The target is homogentisate 1,2-dioxygenase from Phenylobacterium sp., possibly a single domain of it.

Target sequence: MDRALLPGFSTWTAQTPLAAAVSAASLSQAQLTPGKSVVARLSPTADVDFAVPPEKPADPASHSGLFDVKIEQPGTYVVGLGAGAWIDVLKDGKALSSIGHDHGPACSTLRKMVEFPLQPGRYLLQVSGAPDAKLSILVTKRP

Starting nanobody, numbered sequentially along the chain: DVQLVESGGGLVQPGGSLRLSCAASESIAGIPNMAWYRQGPGEQRELVAVIFRQGGANYADSVKGRFTISRDNAKNMVYLLMSNLRPEDTAVYYCNRSRRKPWGQGTQVTVSS

Here is the predicted structure of the unmutated complex.
């Protein structure tokens, strides 16, 4: 039940399908729009050509995917996931440090949130080690 | 598809070292991930290390700092250098690109005083 959503997650339940990329070459097909949630279709981790090694090891039989995110306004952004998976946000081939993480509200389908301070620009989002091929994702700016 | 043959296991005392080898029947240069797994007595197979096409690696917490995975794409080889071995490292070690069947025969590593 998503009866008590956090600020900035009002669109969590209005998900649309999105196929994740398996390499940087196909990122144009896997664009996340801040504020719009998706149900991502991931690929077997063994088939994903990560730009940098994920910080947390993922079994090659798990599911992973790559996404492009364009940031137009500076601020703190939250990457929210519907299951436990690792999140790396890259700028210019380098992983950024997060400034916070948490789990979603106990009675919600939001399972993980990771915060990043971002400037305008394009970012590569690596999601790794998901248990299933479908994964809900929302990137949203903190109010 | 690609045949993978593990070797280099053996009996070693605690604190010792071994280098495991994985020979591939075909080119591995285009394969994004190669991994080592292990299975101890009565246990499920667990991921030990992953090596990526670009040379970076990830390790299970239990082996981090003691094991080093590497790949030689020119020789179609993946290696696992194991240092400071402990009795709990005793297992059959397997090379695989994921948990795909069939598994190879594996190579037995036994750490015992």
């Amino acid at each position: 039940m998503d009866r008590a959503l956090l600020p900035g997650f009002s669109t969590w339940t209005a998900q649309t399908p999105l196929a994740a990329a398996v390499s940087a070459a196909s990122l144009s097909q896997a664009q996340l729009t801040p504020g719009k949630s998706v149900v991502a279709r991931l690929s077997p981790t063994a088939d994903v050509d990560f730009a940098v090694p994920p910080e947390k090891p993922a079994d090659p039989a798990s599911h992973s995917g790559l996404f492009d995110v364009k940031i137009e306004q500076p601020g703190t952004y939250v990457v929210g996931l519907g299951a436990g998976a690792w999140i790396d946000v890259l700028k210019d081939g380098k992983a950024l440090s997060s400034i916070g993480h948490d789990h979603g509200p106990a009675c919600s389908t939001l399972r993980k949130m990771v915060e990043f301070p971002l400037q305008p620009g394009r970012y590569l989002l690596q999601v790794s080690g998901a248990p299933d091929a479908k994964l809900s994702i929302l990137v949203t700016k903190r109010p | 598809d690609v045949q993978l043959v593990e070797s280099g296991g053996g009996l070693v005392q605690p604190g010792g070292s071994l280098r495991l080898s994985c020979a591939a029947s075909e080119s591995i240069a285009g394969i994004p991930n190669m991994a080592w797994y292990r299975q101890g007595p009565g246990e499920q197979r667990e991921l030990v290390a992953v090596i990526f096409r670009q040379g970076g690696a990830n390790y299970a917490d239990s082996v981090k700092g003691r094991f080093t995975i590497s790949r030689d794409n020119a020789k179609n080889m993946v290696y696992l250098l194991m240092s400071n071995l402990r009795p709990e490292d005793t297992a059959v070690y397997y090379c695989n690109r994921s948990r795909r069947k069939p598994w190879g025969q594996g190579t037995q590593v036994t750490v015992s005083s």

Every structure here is computed, and every change in binding is a prediction rather than a measurement.

## Round 1: position 98

We begin with S98→N, which is predicted to impair binding. The serine, in the binder's CDR3, rests against A46 of the target. With the larger asparagine, the model cannot place the binder with confidence, so we have no new contacts to explain the loss. The starting design remains the current lead.

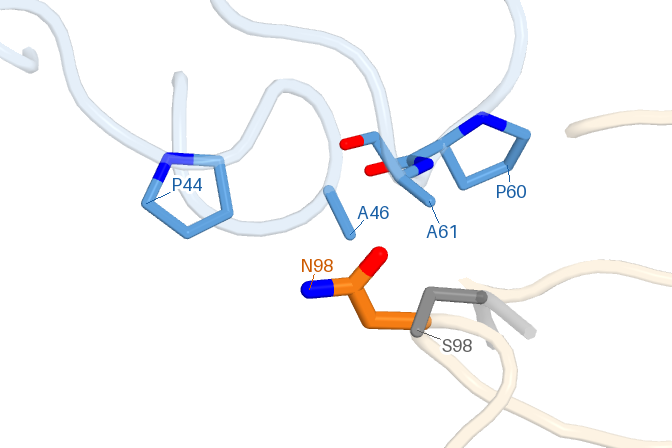
S98→N near target A46 and P60, with the old side chain in gray, the new one in orange and target residues in blue. These views use one predicted model apiece and draw its polar contacts as dashes; the text goes by what most predictions agree on, which may be fewer bonds.

## Round 2: positions 35 and 98

With A35→Y + S98→N, predicted binding is stronger. In CDR1, A35 makes no lasting contact, whereas the tyrosine reaches target A46 and P60, both nonpolar surfaces suited to a ring. N98 only grazes those same residues. Elsewhere, the binder's P32 gains contact with target D47, R53 settles against target D49, and Q54 hydrogen-bonds to the backbone of target F50, while framework L47 loses touch with target P60.

Since S98→N alone ranks worse, the tyrosine is the likely source of the gain. Both substitutions go forward in the current lead.

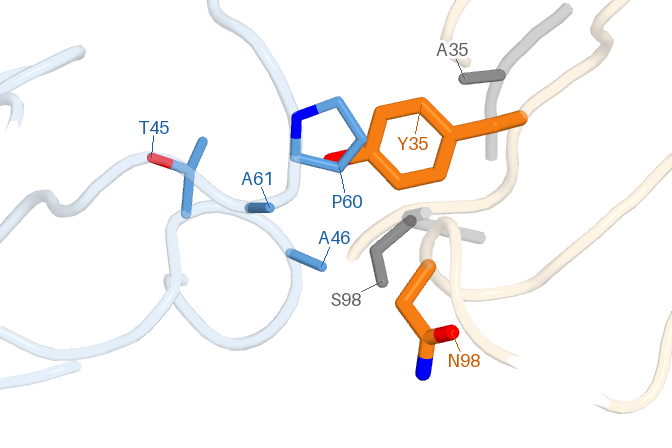
A35→Y + S98→N with target T45, A46, P60 and A61.

## Round 3: position 32

P32→A brings a large predicted loss. This CDR1 proline lies along target D47, V48 and D49, and with alanine no reliable binding arrangement emerges. Proline offers a compact ring and also restricts its own backbone, so it may both supply a surface and hold the loop in shape. We keep it.

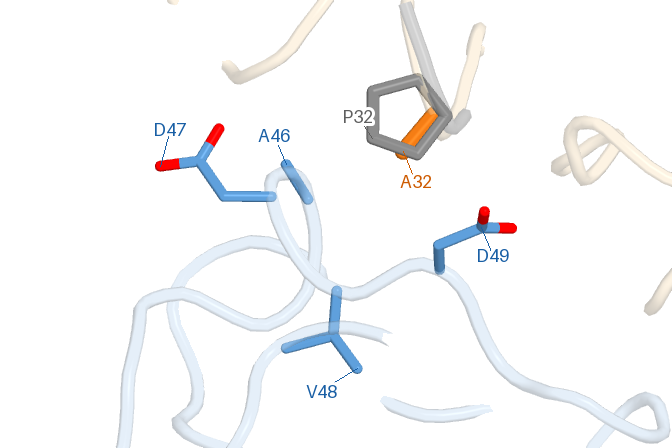
P32→A beside target A46, D47, V48 and D49.

## Round 4: position 52

Predicted affinity rises with F52→Y. Both rings sit against target F50, P53 and P54, a natural fit because aromatic faces pair well with prolines and with other aromatics. The added hydroxyl has no evident partner, but the binder's N58 recovers a hydrogen bond to the backbone of target P54 that it made in the starting design. Perhaps tyrosine seats CDR2 more favorably. Y52 joins the current lead.

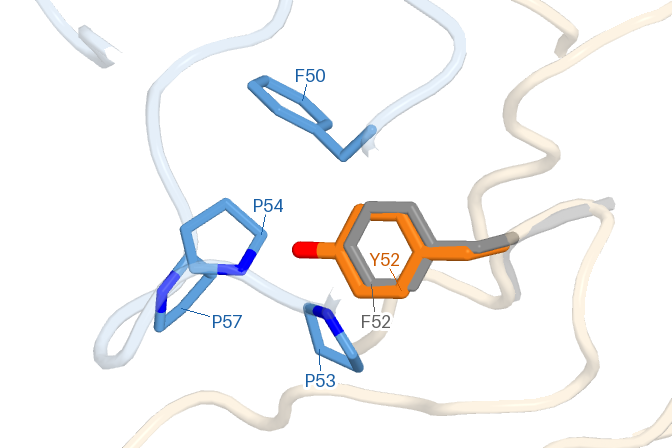
F52→Y with target F50, P53, P54 and P57.

## Round 5: positions 52 and 58

Y52→H + N58→D ranks far worse, and the model no longer settles on a position for the binder. In the current lead, Y52 covers target F50, P53 and P54, while N58 bonds to the backbone of target P54 and leans on P57. Histidine is smaller and more polar than tyrosine, and aspartate cannot donate a hydrogen bond as asparagine does. Either could be responsible, and neither is kept.

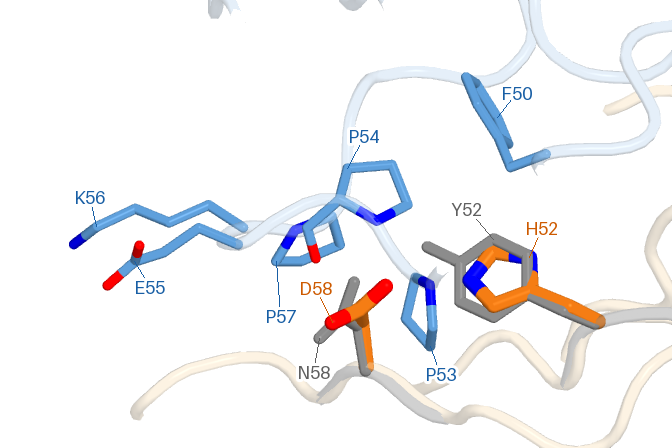
Y52→H + N58→D, laid onto the earlier design's pose, with target F50, P53, P54 and P57.

## Round 6: position 32

With P32→I, predicted binding is weaker. Isoleucine still meets target D47 and D49, but loses the proline's contact with V48. The setback is milder than with alanine, which suggests that nonpolar bulk does part of the job and proline's particular shape does the rest. P32 stays.

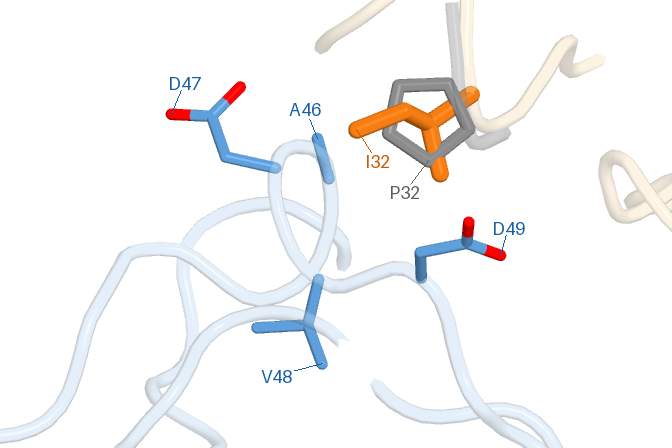
P32→I against target D47, V48 and D49.

## Round 7: position 56

G56→Y is predicted to impair binding. The glycine in CDR2 just brushes target P53, and tyrosine makes fuller contact with it, so the contacts do not account for the loss. One possibility is that the loop needs a backbone shape that glycine adopts most easily. The current lead is unchanged.

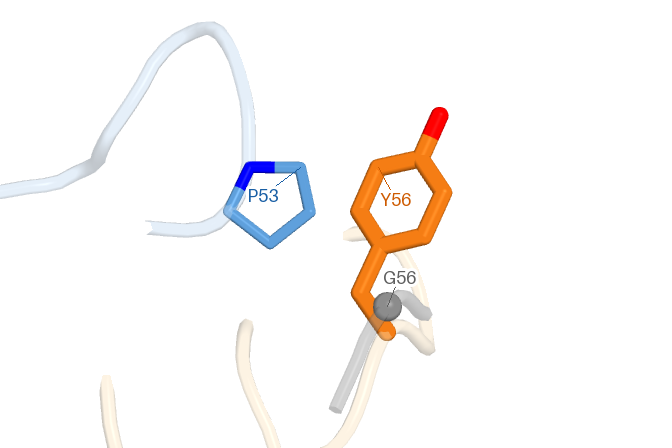
G56→Y next to target P53.

## Round 8: position 33

Predicted affinity falls sharply with N33→G. In CDR1, N33 hydrogen-bonds to the backbone of target T45, A46 and V48, while glycine keeps no consistent hold on the target. An asparagine amide can both donate and accept hydrogen bonds, which suits exposed backbone, and removing it probably takes away an anchor. We retain N33.

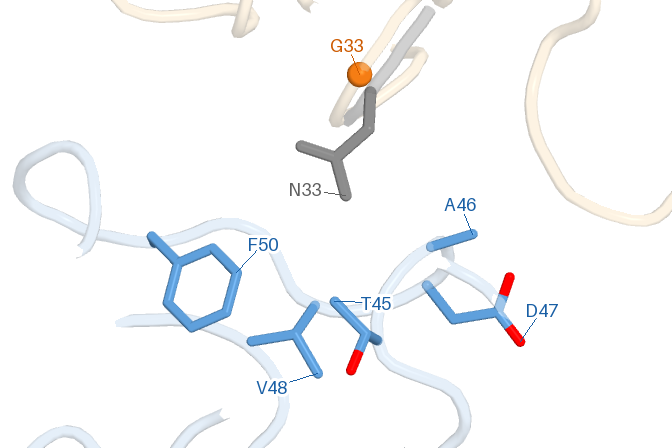
N33→G with target T45, A46, V48 and F50.

## Round 9: positions 33 and 59

N33→L + Y59→F gives a predicted loss. Leucine is close to asparagine in size and nestles against target T45, A46 and F50, but its side chain cannot bond to the backbone there. Binder position 59 only skims target P57 with either ring. The binder's L47 also picks up contact with target P60, and N98 with target A46.

Trading hydrogen bonds for nonpolar contact is a plausible cause, though we cannot separate it from the effect of F59. The pair is set aside.

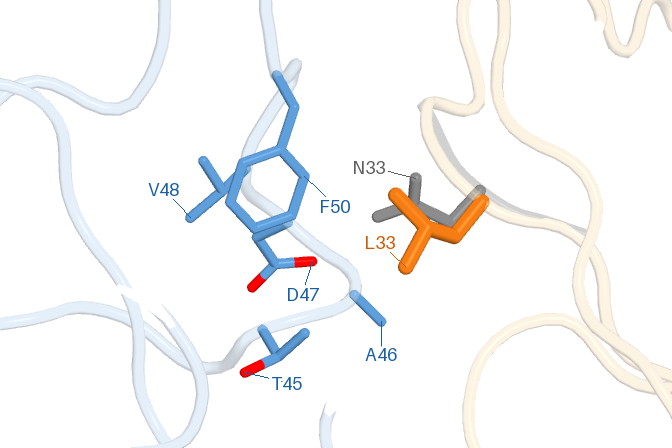
N33→L with target T45, A46, V48 and F50.

## Round 10: position 56

G56→L ranks worse than the current lead. Like tyrosine, leucine turns a glancing touch on target P53 into real packing. An aromatic and an aliphatic side chain have now both added contact without a predicted benefit, which supports the idea that the loop depends on glycine's flexibility or small size. G56 remains.

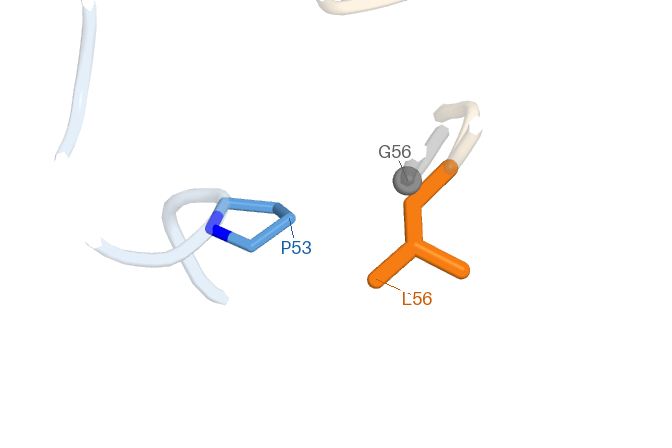
G56→L next to target P53.

## Round 11: positions 35 and 59

For Y35→H + Y59→F, predicted binding is much weaker. Y35 spans target A46 and P60, whereas the shorter histidine hardly reaches A46 and loses P60. F59, like the tyrosine it replaces, stays at the fringe of target P57. New contacts from the binder's N33 and N98 to target A46, and from L47 to target P60, do not compensate. The contacts point toward position 35, but the pairing leaves that unproven. Neither substitution goes forward.

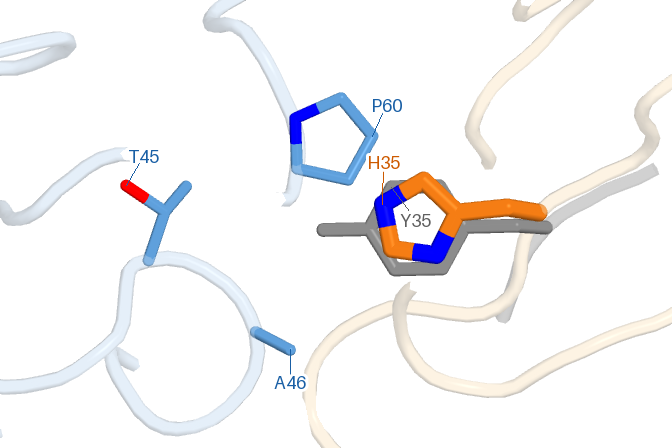
Y35→H with target T45, A46 and P60.

## Round 12: position 35

Y35→F is predicted to impair binding severely. Phenylalanine still lies against target A46 and P60, and the binder's N98 even gains contact with A46, so the contacts leave this result unexplained. The only chemical difference is the hydroxyl. We can infer that it matters, perhaps through a polar interaction or by positioning the ring, although no hydrogen bond from it is identified. Y35 stays.

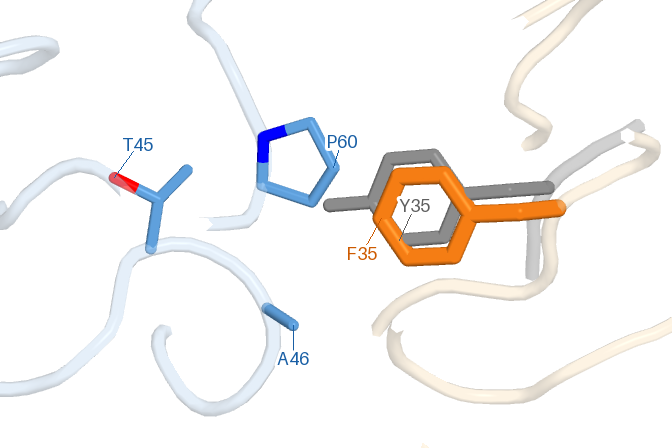
Y35→F with target T45, A46 and P60.

## Round 13: position 98

Predicted affinity falls with N98→F. Asparagine makes only faint contact with target A46 and P60, while phenylalanine presses against P60 and A61. Once again, added contact brings no predicted reward. The ring may crowd an area that the binder's Y35 already serves, but that is conjecture. The current lead keeps N98.

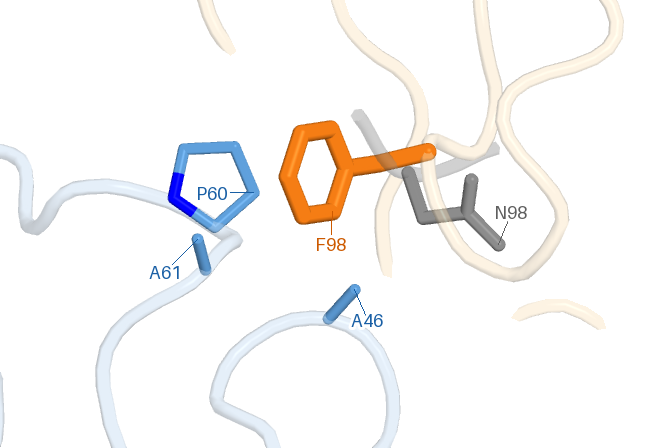
N98→F near target A46, P60 and A61.

## Round 14: position 33

N33→F produces a large predicted loss, and the binder's placement becomes uncertain. Phenylalanine cannot reproduce the asparagine's hydrogen bonds to the backbone of target T45, A46 and V48, and it may be too bulky as well. Glycine, leucine and phenylalanine differ widely in size, so the missing amide is the likeliest common thread. N33 is retained.

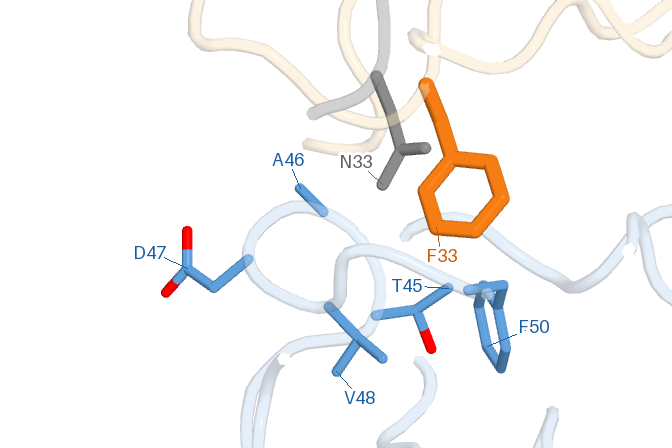
N33→F with target T45, A46, V48 and F50.

## Round 15: position 97

R97→K is predicted to improve binding. This CDR3 position keeps its positive charge, and both side chains have only marginal contact with target A46, so the contacts offer no explanation. The slimmer lysine may help indirectly, by fitting better among the binder's own residues. K97 enters the current lead.

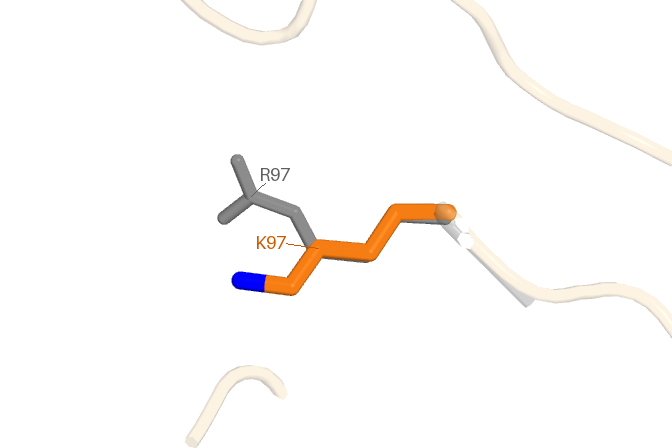
R97→K, with no target residue close enough to be drawn.

## Round 16: position 35

Y35→A ranks far worse. Alanine gives up the tyrosine's contacts with target A46 and P60, and the effects spread. The binder's P32 loses contact with target D47, and R99 loses its salt bridge to target D59. In exchange, N98 meets target A46 and R100 forms a salt bridge with target D47, but that is not enough.

This reversal isolates the tyrosine's contribution and suggests that it also helps seat the neighboring loops. We keep Y35.

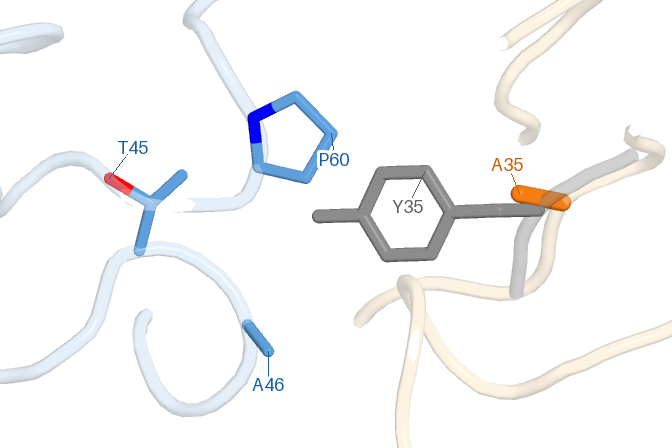
Y35→A with target T45, A46 and P60.

## Round 17: position 35

With Y35→T, predicted affinity drops steeply. Threonine loses target A46 and scarcely reaches P60. It has a hydroxyl, but on a much shorter side chain. Taken together with phenylalanine, this suggests that the position needs both the ring's reach and the hydroxyl at its tip. The current lead stands.

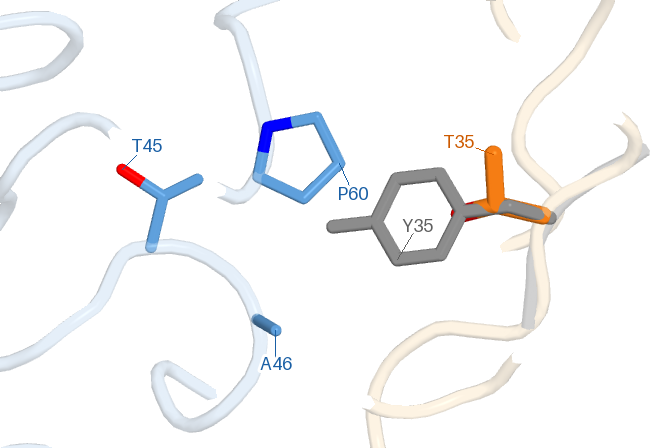
Y35→T with target T45, A46 and P60.

## The resulting design

The best design is the lead from round 15, carrying A35→Y + F52→Y + R97→K + S98→N. It ranks far better than the start in predicted binding, and its modelled interface is moderately confident.

Final sequence: DVQLVESGGGLVQPGGSLRLSCAASESIAGIPNMYWYRQGPGEQRELVAVIYRQGGANYADSVKGRFTISRDNAKNMVYLLMSNLRPEDTAVYYCNKNRRKPWGQGTQVTVSS

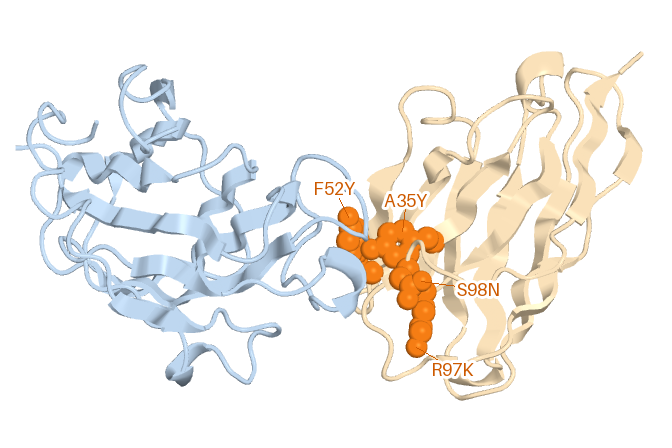
The whole final complex, with the target in pale blue, the binder in pale orange and the side chains that differ from the start as orange spheres.

## What this target wants

The site runs from target T45 to P60 and offers exposed backbone, prolines and acidic side chains. In CDR1, the predictions favor proline at 32 against target D47 to D49, asparagine at 33 for the backbone of target T45, A46 and V48, and tyrosine at 35 across target A46 and P60. In CDR2, they favor tyrosine at 52 over target F50, P53 and P54. Lysine is preferred to arginine at binder position 97, for reasons that remain unclear.

Other contacts appear in the model but are never tested on their own. The binder's N58 bonds to the backbone of target P54, framework Y37 rests on target P60, and R53 and R99 form salt bridges with target D49 and D59, respectively. N98 travels with Y35 and shows no benefit of its own.

The predictions argue against giving up the proline at binder position 32 or the amide at 33, against replacing Y35 even with phenylalanine, and against bulky side chains at 56 or 98. They favor rings matched to the target's prolines and polar groups matched to its backbone, while extra contact at the margins tends to rank worse.